# A nanobody at the strand edge of peptide deformylase

The surface of peptide deformylase covered by this nanobody consisted mainly of β-strands, where exposed backbone ran among hydrophobic and charged side chains, with an acidic loop alongside. Every structure and binding effect described here was predicted by computation, and none was measured.

Target sequence: MAIRNIRKIGDDVLRKKCKEITEITPRDLVLIKDMAETMYAADGVGLAAPQVGILKRLFVIDIRDEEGLMVFINPEILETSGSQIDDEGCLSVPGESCEVERPNYVKVRAFNEKGEQFILEAEGLLARAVLHENDHLNGVLYVDYRK

Starting nanobody: QVQLVESGGGLVQAGDSLRLSCAASGRTFSIKSTAWFRQAPGKEREFVAAIRSSDGRTYYADSVRGRFTISKDNAKNTVNLRMNSLKSEDTAIYYCAASEYILLNPGRSEDAYDYWGQGTQVTVSS

Modelled complex:
């Protein structure tokens, strides 16, 4: 229900390492809903918890494909392969984009908001989104790859 | 930990229908995704259909879409494949496969599945 303030580059929170969620609480469920609403209001395809000032290993993605909103709690990148080059932007770096090389394929394991484990094998834009959001959990921004 | 047993295979004529069943036993509560694969003589095993336990979403290979239906019977812990309008090219050993993970982007790769049955033969004569 609530739009959260998106933290911008220069804010120290974006550079900190996020902590694992050991128990999904009702407050976490509210955070997830707020993050999704914040992402949609900004026309984004992904949002990580540190971008709204919360240092938890949590991000959401919706690239407007048939799977819809995906929630990633305690994500673990299992495998990457291939390569792609495309423009990347970030809600925390408004008005900017640059070309970033990333793997074309990623296999990731995470928990959803119901506490269930899932595996996603993603390619292209979805793979880029997963890796972009996962970087936020480690204090890495896409501009770190800028030439 | 999970055992899968296929049944319902046999010899049928082209145009007939057949229903395969995959019975799961053991830690069946852990199964999140189930699929059918098939292997024709001299060919690699190929994806046929899958069903995801979390939301009942189904996926089909193009070669069977509109003819085959995958479904789950939660009371019996079975996943069924109803095959209509069978063709000679549907002749194969049909395998049931299951995963403890919810599989997104349908998980058509064999590596996505943890458990496999021994298979049941389907033969379609003209």
């Amino acid at each position: 229900m609530a739009i959260r303030n998106i933290r911008k580059i220069g804010d120290d929170v974006l550079r900190k390492k996020c902590k694992e969620i050991t128990e999904i609480t009702p407050r976490d469920l509210v955070l997830i809903k707020d993050m999704a609403e914040t992402m949609y209001a900004a026309d984004g395809v992904g949002l990580a918890a540190p971008q709204v000032g919360i240092l938890k290993r949590l991000f959401v993605i919706d690239i407007r494909d048939e799977e819809g909103l995906m929630v990633f709690i305690n994500p673990e990148i299992l495998e990457t392969s291939g390569s792609q080059i495309d423009d990347e932007g970030c809600l925390s770096v408004p008005g900017e984009s640059c070309e970033v090389e990333r793997p074309n394929y990623v296999k990731v394991r995470a928990f959803n908001e119901k506490g269930e484990q899932f595996i996603l094998e993603a390619e292209g834009l979805l793979a880029r989104a997963v890796l972009h959001e996962n970087d936020h959990l480690n204090g890495v921004l896409y501009v770190d790859y800028r030439k | 930990q999970v055992q899968l047993v296929e049944s319902g295979g046999g010899l049928v004529q082209a145009g007939d229908s057949l229903r395969l069943s995959c019975a799961a036993s053991g830690r069946t509560f852990s199964i999140k995704s189930t699929a059918w694969f098939r292997q024709a003589p001299g060919k690699e095993r190929e994806f046929v259909a899958a069903i995801r336990s979390s939301d009942g979403r189904t996926y089909y290979a193009d070669s069977v879409r509109g003819r085959f239906t995958i479904s789950k019977d939660n009371a019996k812990n079975t996943v069924n494949l109803r095959m209509n309008s069978l063709k000679s090219e549907d002749t194969a050993i049909y395998y049931c496969a299951a995963s403890e993970y919810i599989l997104l982007n349908p998980g058509r790769s064999e590596d996505a599945y943890d458990y496999w049955g021994q298979g049941t033969q389907v033969t379609v004569s003209s």

Residues are numbered sequentially along each chain, without an antibody numbering scheme. In the starting model, binder residues Ile102 and Leu104 of CDR3 paired backbone to backbone with the target strand at Gln117 and Ile119. From CDR2, Arg52, Arg57 and Tyr59 reached the target's acidic loop at Glu66 and Glu67. Each variant was made from the best design so far, called the template, and compared with it.

## Leucine 103 to proline

The affinity of the leucine 103 to proline variant was estimated to be lower than the template's. This CDR3 leucine had only grazed the target's Ile119, yet the variant could not be placed with confidence. Proline restricts the backbone and may have distorted the pairing on either side.

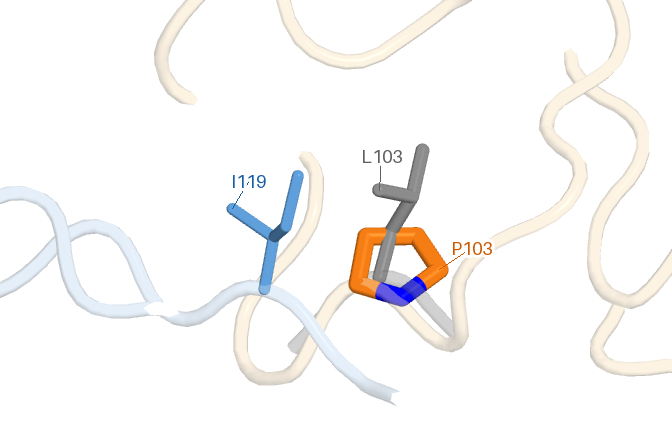
Leucine 103 to proline beside the target's Ile119, with the old side chain gray, the new one orange and target residues blue. In every panel, a dashed line is a polar contact in that particular model; the text counts only contacts that most of the models share.

## Asparagine 105 to glutamine

The predicted effect of asparagine 105 to glutamine on binding was unfavorable. In CDR3, the asparagine had rested on the target's Leu120 and hydrogen-bonded to Glu67 and the Glu121 backbone. No reliable pose emerged with glutamine, whose extra methylene may have moved the amide out of register.

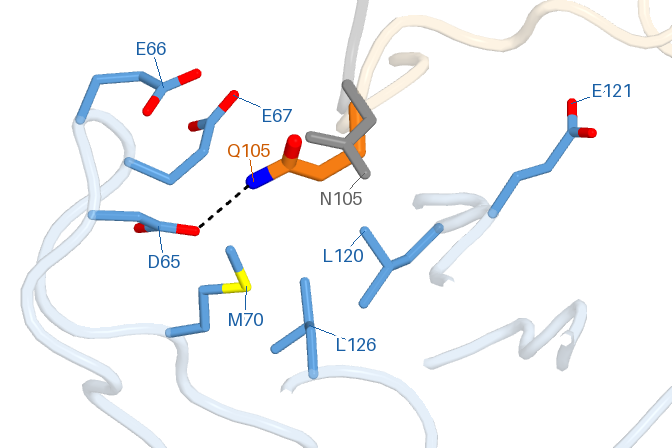
Asparagine 105 to glutamine, with target residues including Glu67, Leu120 and Glu121.

## Arginine 57 to tyrosine

Arginine 57 to tyrosine left the predicted advantage with the template. The CDR2 arginine had formed salt bridges with the target's Glu66 and Glu67. The variant's placement was uncertain, and a rigid, neutral ring probably suited this acidic loop less than a flexible cation.

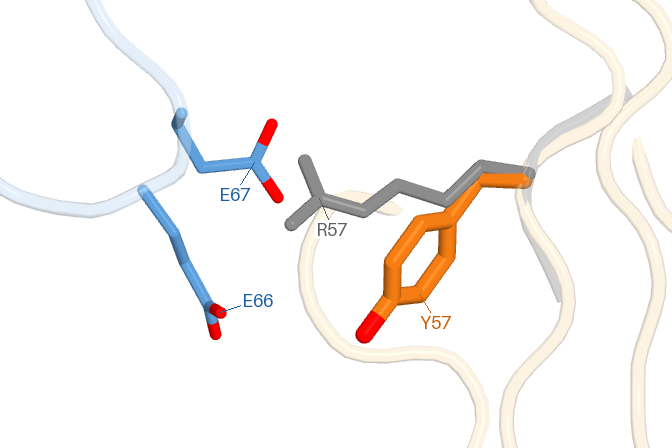
Arginine 57 to tyrosine near the target's Glu66 and Glu67, with the variant laid onto the template's pose.

## Asparagine 105 to arginine and alanine 112 to serine

With asparagine 105 to arginine and alanine 112 to serine in place, the binder was predicted to outperform the template. Arg105 gave up the asparagine's hydrogen bonds but formed a salt bridge with the target's Asp65 and lay against Leu120 and Leu126, a natural fit for a long chain with a charged tip. Farther along CDR3, Ser112 hydrogen-bonded to the target's Lys107, where alanine had merely brushed Glu121. Neither substitution could be credited alone, and both were carried forward.

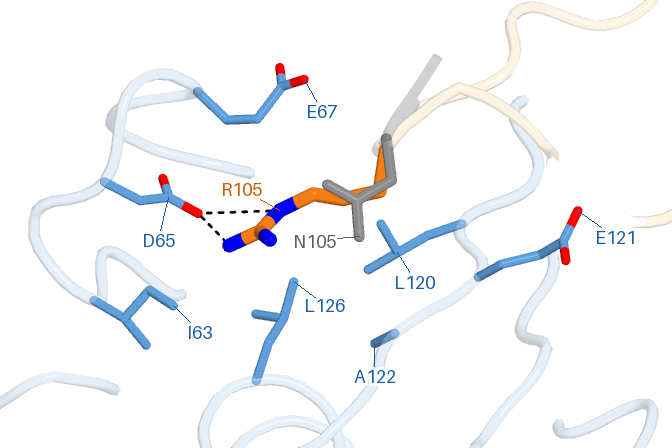
Asparagine 105 to arginine, with target residues including Asp65, Leu120 and Leu126.

## Arginine 52 to tyrosine

The arginine 52 to tyrosine variant was estimated to bind more weakly than the template. The CDR2 salt bridge to the target's Glu67 disappeared, and tyrosine found no lasting partner. The binder's Arg57 also lost its salt bridge to Glu66, suggesting a wider disturbance along the acidic loop.

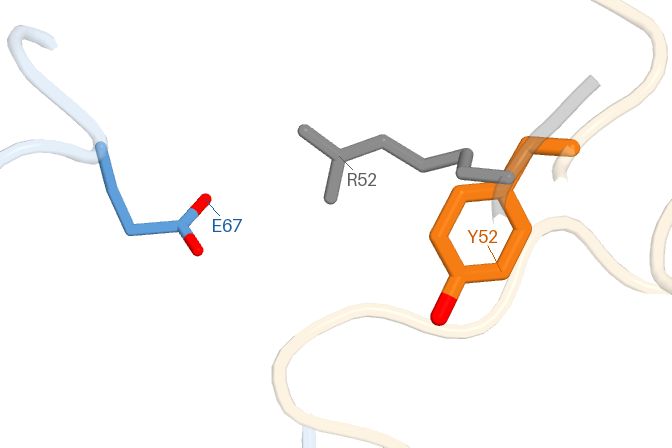
Arginine 52 to tyrosine near the target's Glu67.

## Leucine 103 to phenylalanine

The computed effect of leucine 103 to phenylalanine was strongly unfavorable. In this template the leucine packed against the target's Ile119, whereas the variant had no dependable pose. Together with the proline result, this suggested that shape mattered here beyond simple hydrophobicity.

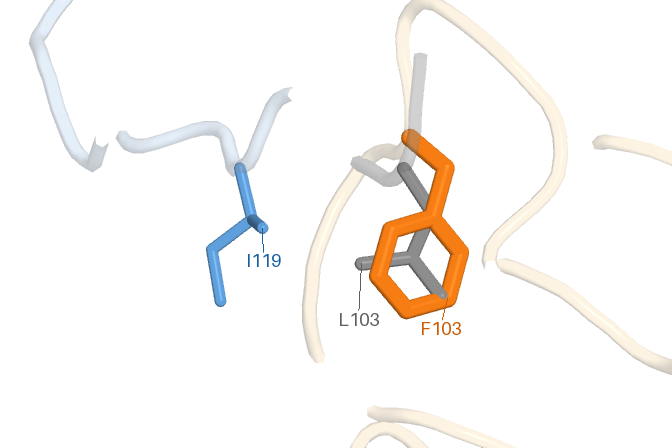
Leucine 103 to phenylalanine beside the target's Ile119.

## Isoleucine 102 to aspartate

Against isoleucine 102 to aspartate, the template held the predicted advantage. Aspartate kept the backbone bond to the target's Ile119 but lost the isoleucine's packing against Glu116 and Phe118. A carboxylate was probably a poor neighbor for an aromatic ring and another acid.

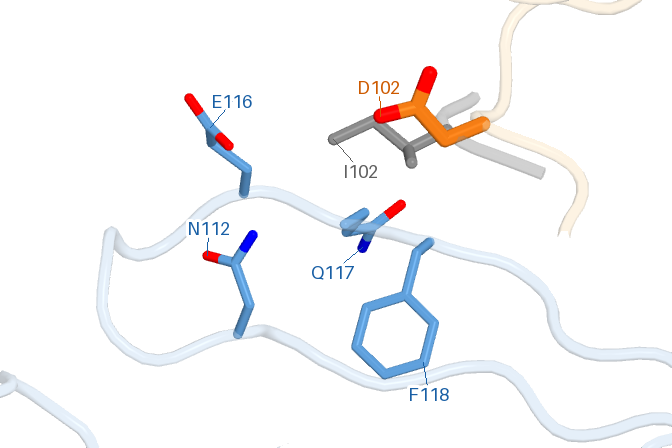
Isoleucine 102 to aspartate, with target residues including Glu116 and Phe118.

## Glycine 107 to leucine

With glycine 107 to leucine, the binder was predicted to fall far short of the template. The CDR3 glycine had lightly touched the target's Glu121, and the variant could not be positioned reliably. The loop may have needed glycine's small size or backbone freedom.

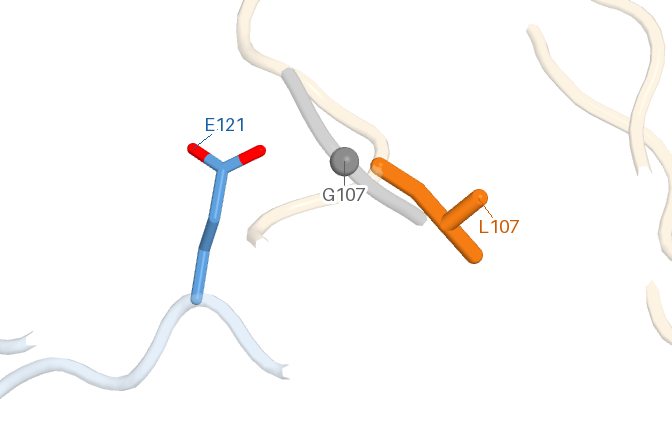
Glycine 107 to leucine near the target's Glu121, with the variant laid onto the template's pose.

## Arginine 105 to valine

The estimated affinity of the arginine 105 to valine variant was far below the template's. Arginine had spanned the target's Leu120, Leu126 and Asp65, and with valine no convincing pose remained. A short, branched, neutral side chain presumably could not cover that distance or complement the acid.

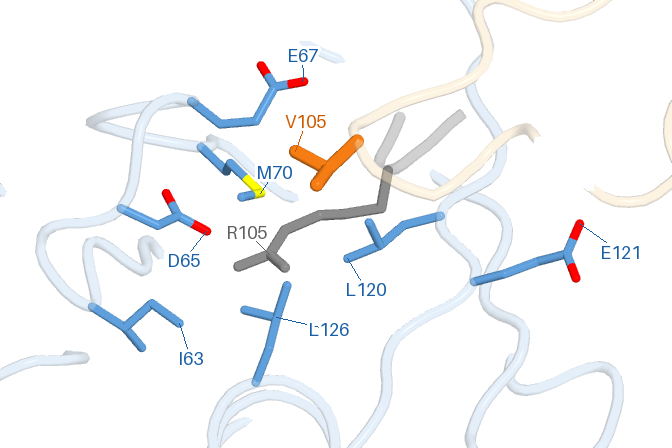
Arginine 105 to valine, with target residues including Asp65, Leu120 and Leu126.

## Glutamate 110 to leucine

Glutamate 110 to leucine had a favorable predicted effect on binding. Neither residue at this CDR3 position made steady contact with the target. Elsewhere, the binder's Leu104 gained packing against the target's Met70, while Ser112 lost its hydrogen bond to the target's Lys107. These shifts did not clearly explain the gain, though removing a negative charge may have helped near an acidic surface. The variant became the template.

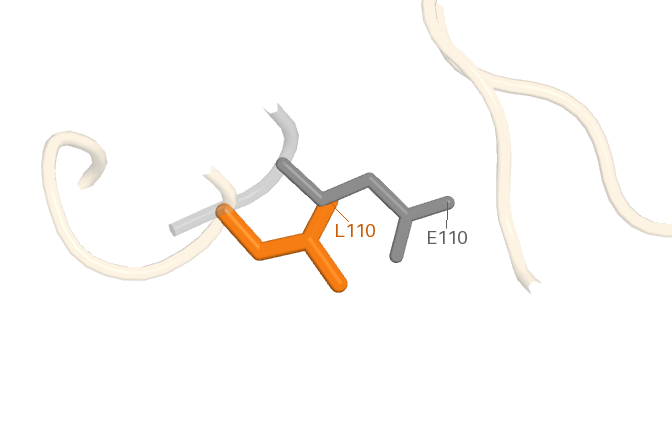
Glutamate 110 to leucine, with no target residue close enough to be drawn.

## Arginine 57 to lysine

Arginine 57 to lysine gave the variant the predicted advantage. Arginine had packed against the target's Glu66, hydrogen-bonded to its backbone and formed a salt bridge with Glu67, while lysine only skimmed both. The binder's Arg52 also lost its salt bridge to Glu67. The contacts did not account for the improvement, although lysine, unlike tyrosine, preserved the positive charge. Lys57 was carried forward.

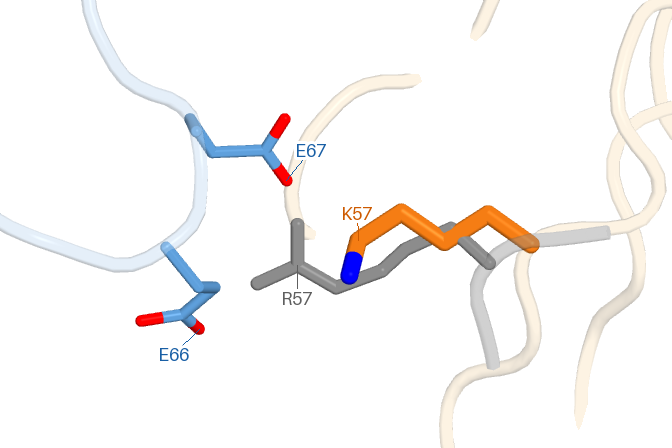
Arginine 57 to lysine near the target's Glu66 and Glu67.

## Serine 109 to glycine

With serine 109 to glycine, the binder was predicted to underperform the template by a wide margin. This CDR3 serine had hydrogen-bonded to the target's Lys107 and packed against it and Glu121. Glycine retained only a backbone bond to Glu121, and the binder's Leu104 and Gly107 lost theirs to that residue. The serine probably helped hold the loop in place.

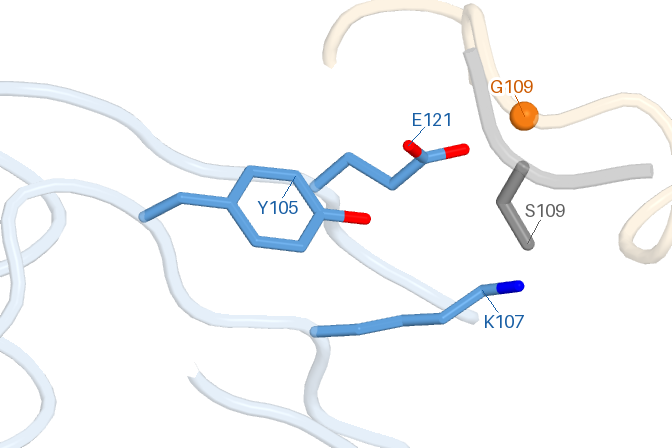
Serine 109 to glycine beside the target's Tyr105, Lys107 and Glu121.

## Proline 106 to valine and serine 112 to aspartate

The variant combining proline 106 to valine and serine 112 to aspartate had a much lower estimated affinity than the template. Valine, like proline, scarcely met the target's Glu121. Asp112 turned the serine's slight contact with the target's Lys107 into a salt bridge, but also sat near the like-charged Glu121. Repulsion, a less rigid CDR3, or both could have been responsible.

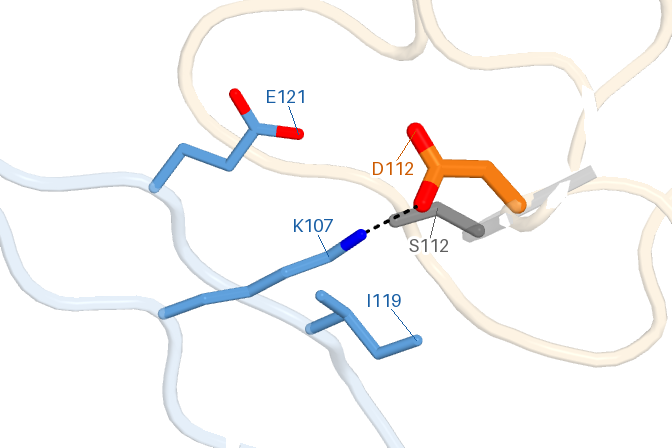
Serine 112 to aspartate beside the target's Lys107, Ile119 and Glu121.

## Glycine 107 to glutamate and serine 112 to phenylalanine

Together, glycine 107 to glutamate and serine 112 to phenylalanine had a strongly unfavorable computed effect. The glycine backbone had bonded to the target's Glu121, and the serine had lain near the target's Lys107 and Ile119. The variant had no trustworthy pose. Replacing the glycine had been costly before, but the bulky ring could also have contributed.

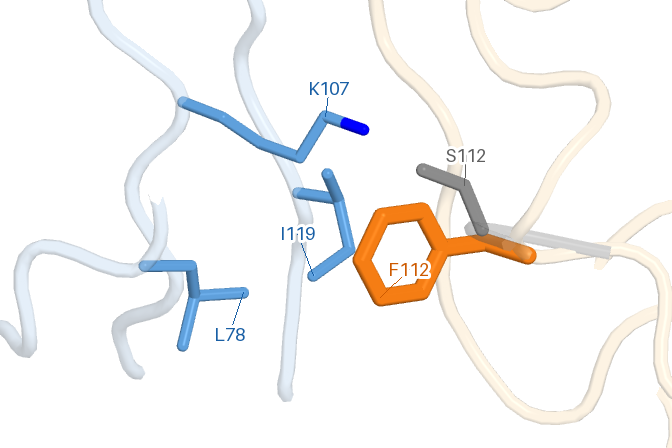
Serine 112 to phenylalanine near the target's Leu78, Lys107 and Ile119.

## Aspartate 111 to glycine and serine 112 to lysine

Aspartate 111 to glycine with serine 112 to lysine left a large predicted advantage with the template. Lys112 gained packing against the target's Ile119 and a salt bridge with Glu121, but Gly111 lost the aspartate's salt bridge to the target's Lys107. The binder's Ile102 and Leu104 also lost backbone bonds to the target strand. The new ion pair apparently did not compensate, though the two substitutions could not be judged separately.

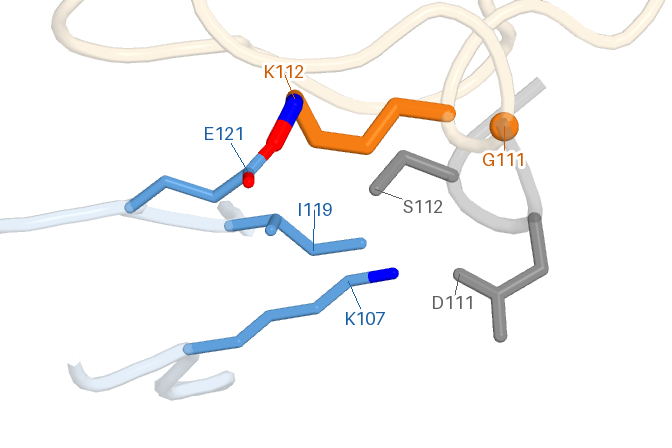
Serine 112 to lysine and aspartate 111 to glycine near the target's Lys107, Ile119 and Glu121.

## Tyrosine 59 to leucine and arginine 105 to lysine

With tyrosine 59 to leucine and arginine 105 to lysine, the binder was predicted to perform far below the template. Leu59 in CDR2 lost the tyrosine's hydrogen bond to the target's Glu67. Lys105 kept the arginine's salt bridges to Asp65 and Glu66 and its packing, but the binder's Arg108 lost contact with the target's Ser81 and Tyr105. Either substitution might have caused the decline.

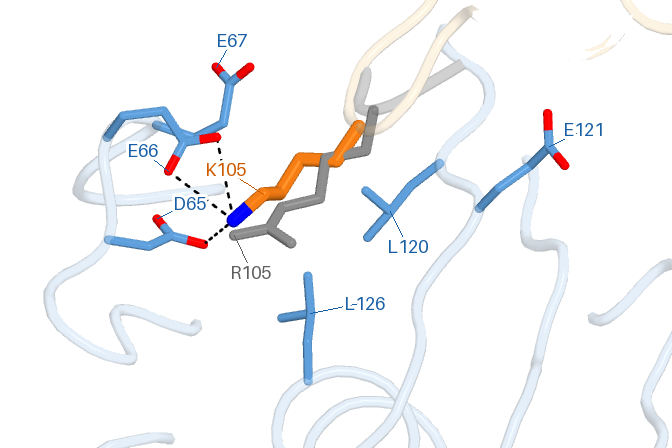
Arginine 105 to lysine, with target residues including Asp65, Glu66, Leu120 and Leu126.

## Leucine 104 to valine

The affinity of the leucine 104 to valine variant was estimated to be higher than the template's. Valine preserved the backbone bonds to the target's Ile119 and Glu121 and the packing against Phe118 and Leu120. It also packed against the target's Glu67, as did the binder's Tyr59 and Arg105, although Arg105 left Leu126. A shorter, β-branched residue may have favored the strand conformation and a closer approach to the acidic loop. Val104 was retained.

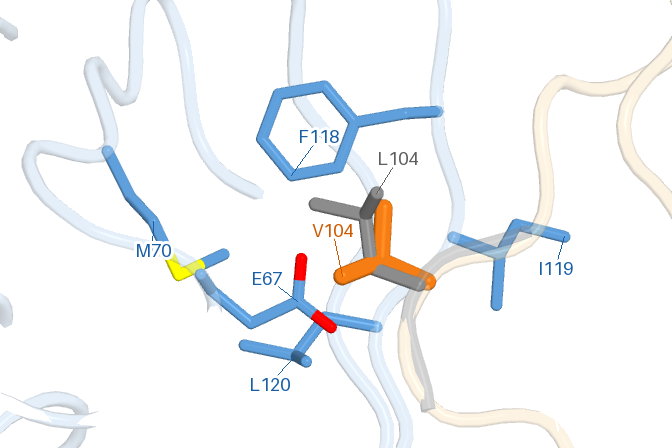
Leucine 104 to valine, with target residues including Glu67, Phe118 and Leu120.

## The resulting design

The best design overall carried Lys57, Val104, Arg105, Leu110 and Ser112. Its interface was modelled with confidence, and it was predicted to bind far better than the starting nanobody.

Final nanobody: QVQLVESGGGLVQAGDSLRLSCAASGRTFSIKSTAWFRQAPGKEREFVAAIRSSDGKTYYADSVRGRFTISKDNAKNTVNLRMNSLKSEDTAIYYCAASEYILVRPGRSLDSYDYWGQGTQVTVSS

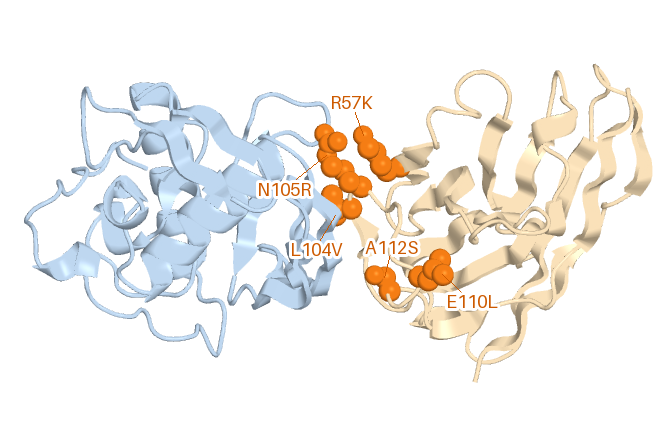
The whole final complex, with the target pale blue, the binder pale orange and the side chains that differ from the start as orange spheres.

## What the target asked of a binder

The predictions favored a CDR3 that paired with the target strand from Gln117 to Glu121 and covered it with aliphatic side chains: isoleucine at binder position 102, leucine at 103 and valine at 104. Next to these, the binder's Tyr101 packed against the target's Arg109, Gln117 and Ile119.

At the acidic loop, the favored design offered arginine at binder position 105, reaching Asp65 and Glu66, and tyrosine at 59, bonding to Glu67. Positive residues at 52 and 57 fared better than tyrosine. Later in CDR3, the predictions favored glycine at 107, serine at 109 and leucine over glutamate at 110. The binder's Arg108 and Asp111 complemented the target's Glu79 and Lys107, respectively.

The models argued against proline or phenylalanine at binder position 103, an acid at 102, glutamine or valine at 105, bulk at 107 and glycine at 109. Charged or large residues at 112 also fared poorly, though only in paired substitutions. A new salt bridge was no assurance of better predicted binding when backbone bonds to the target strand were lost.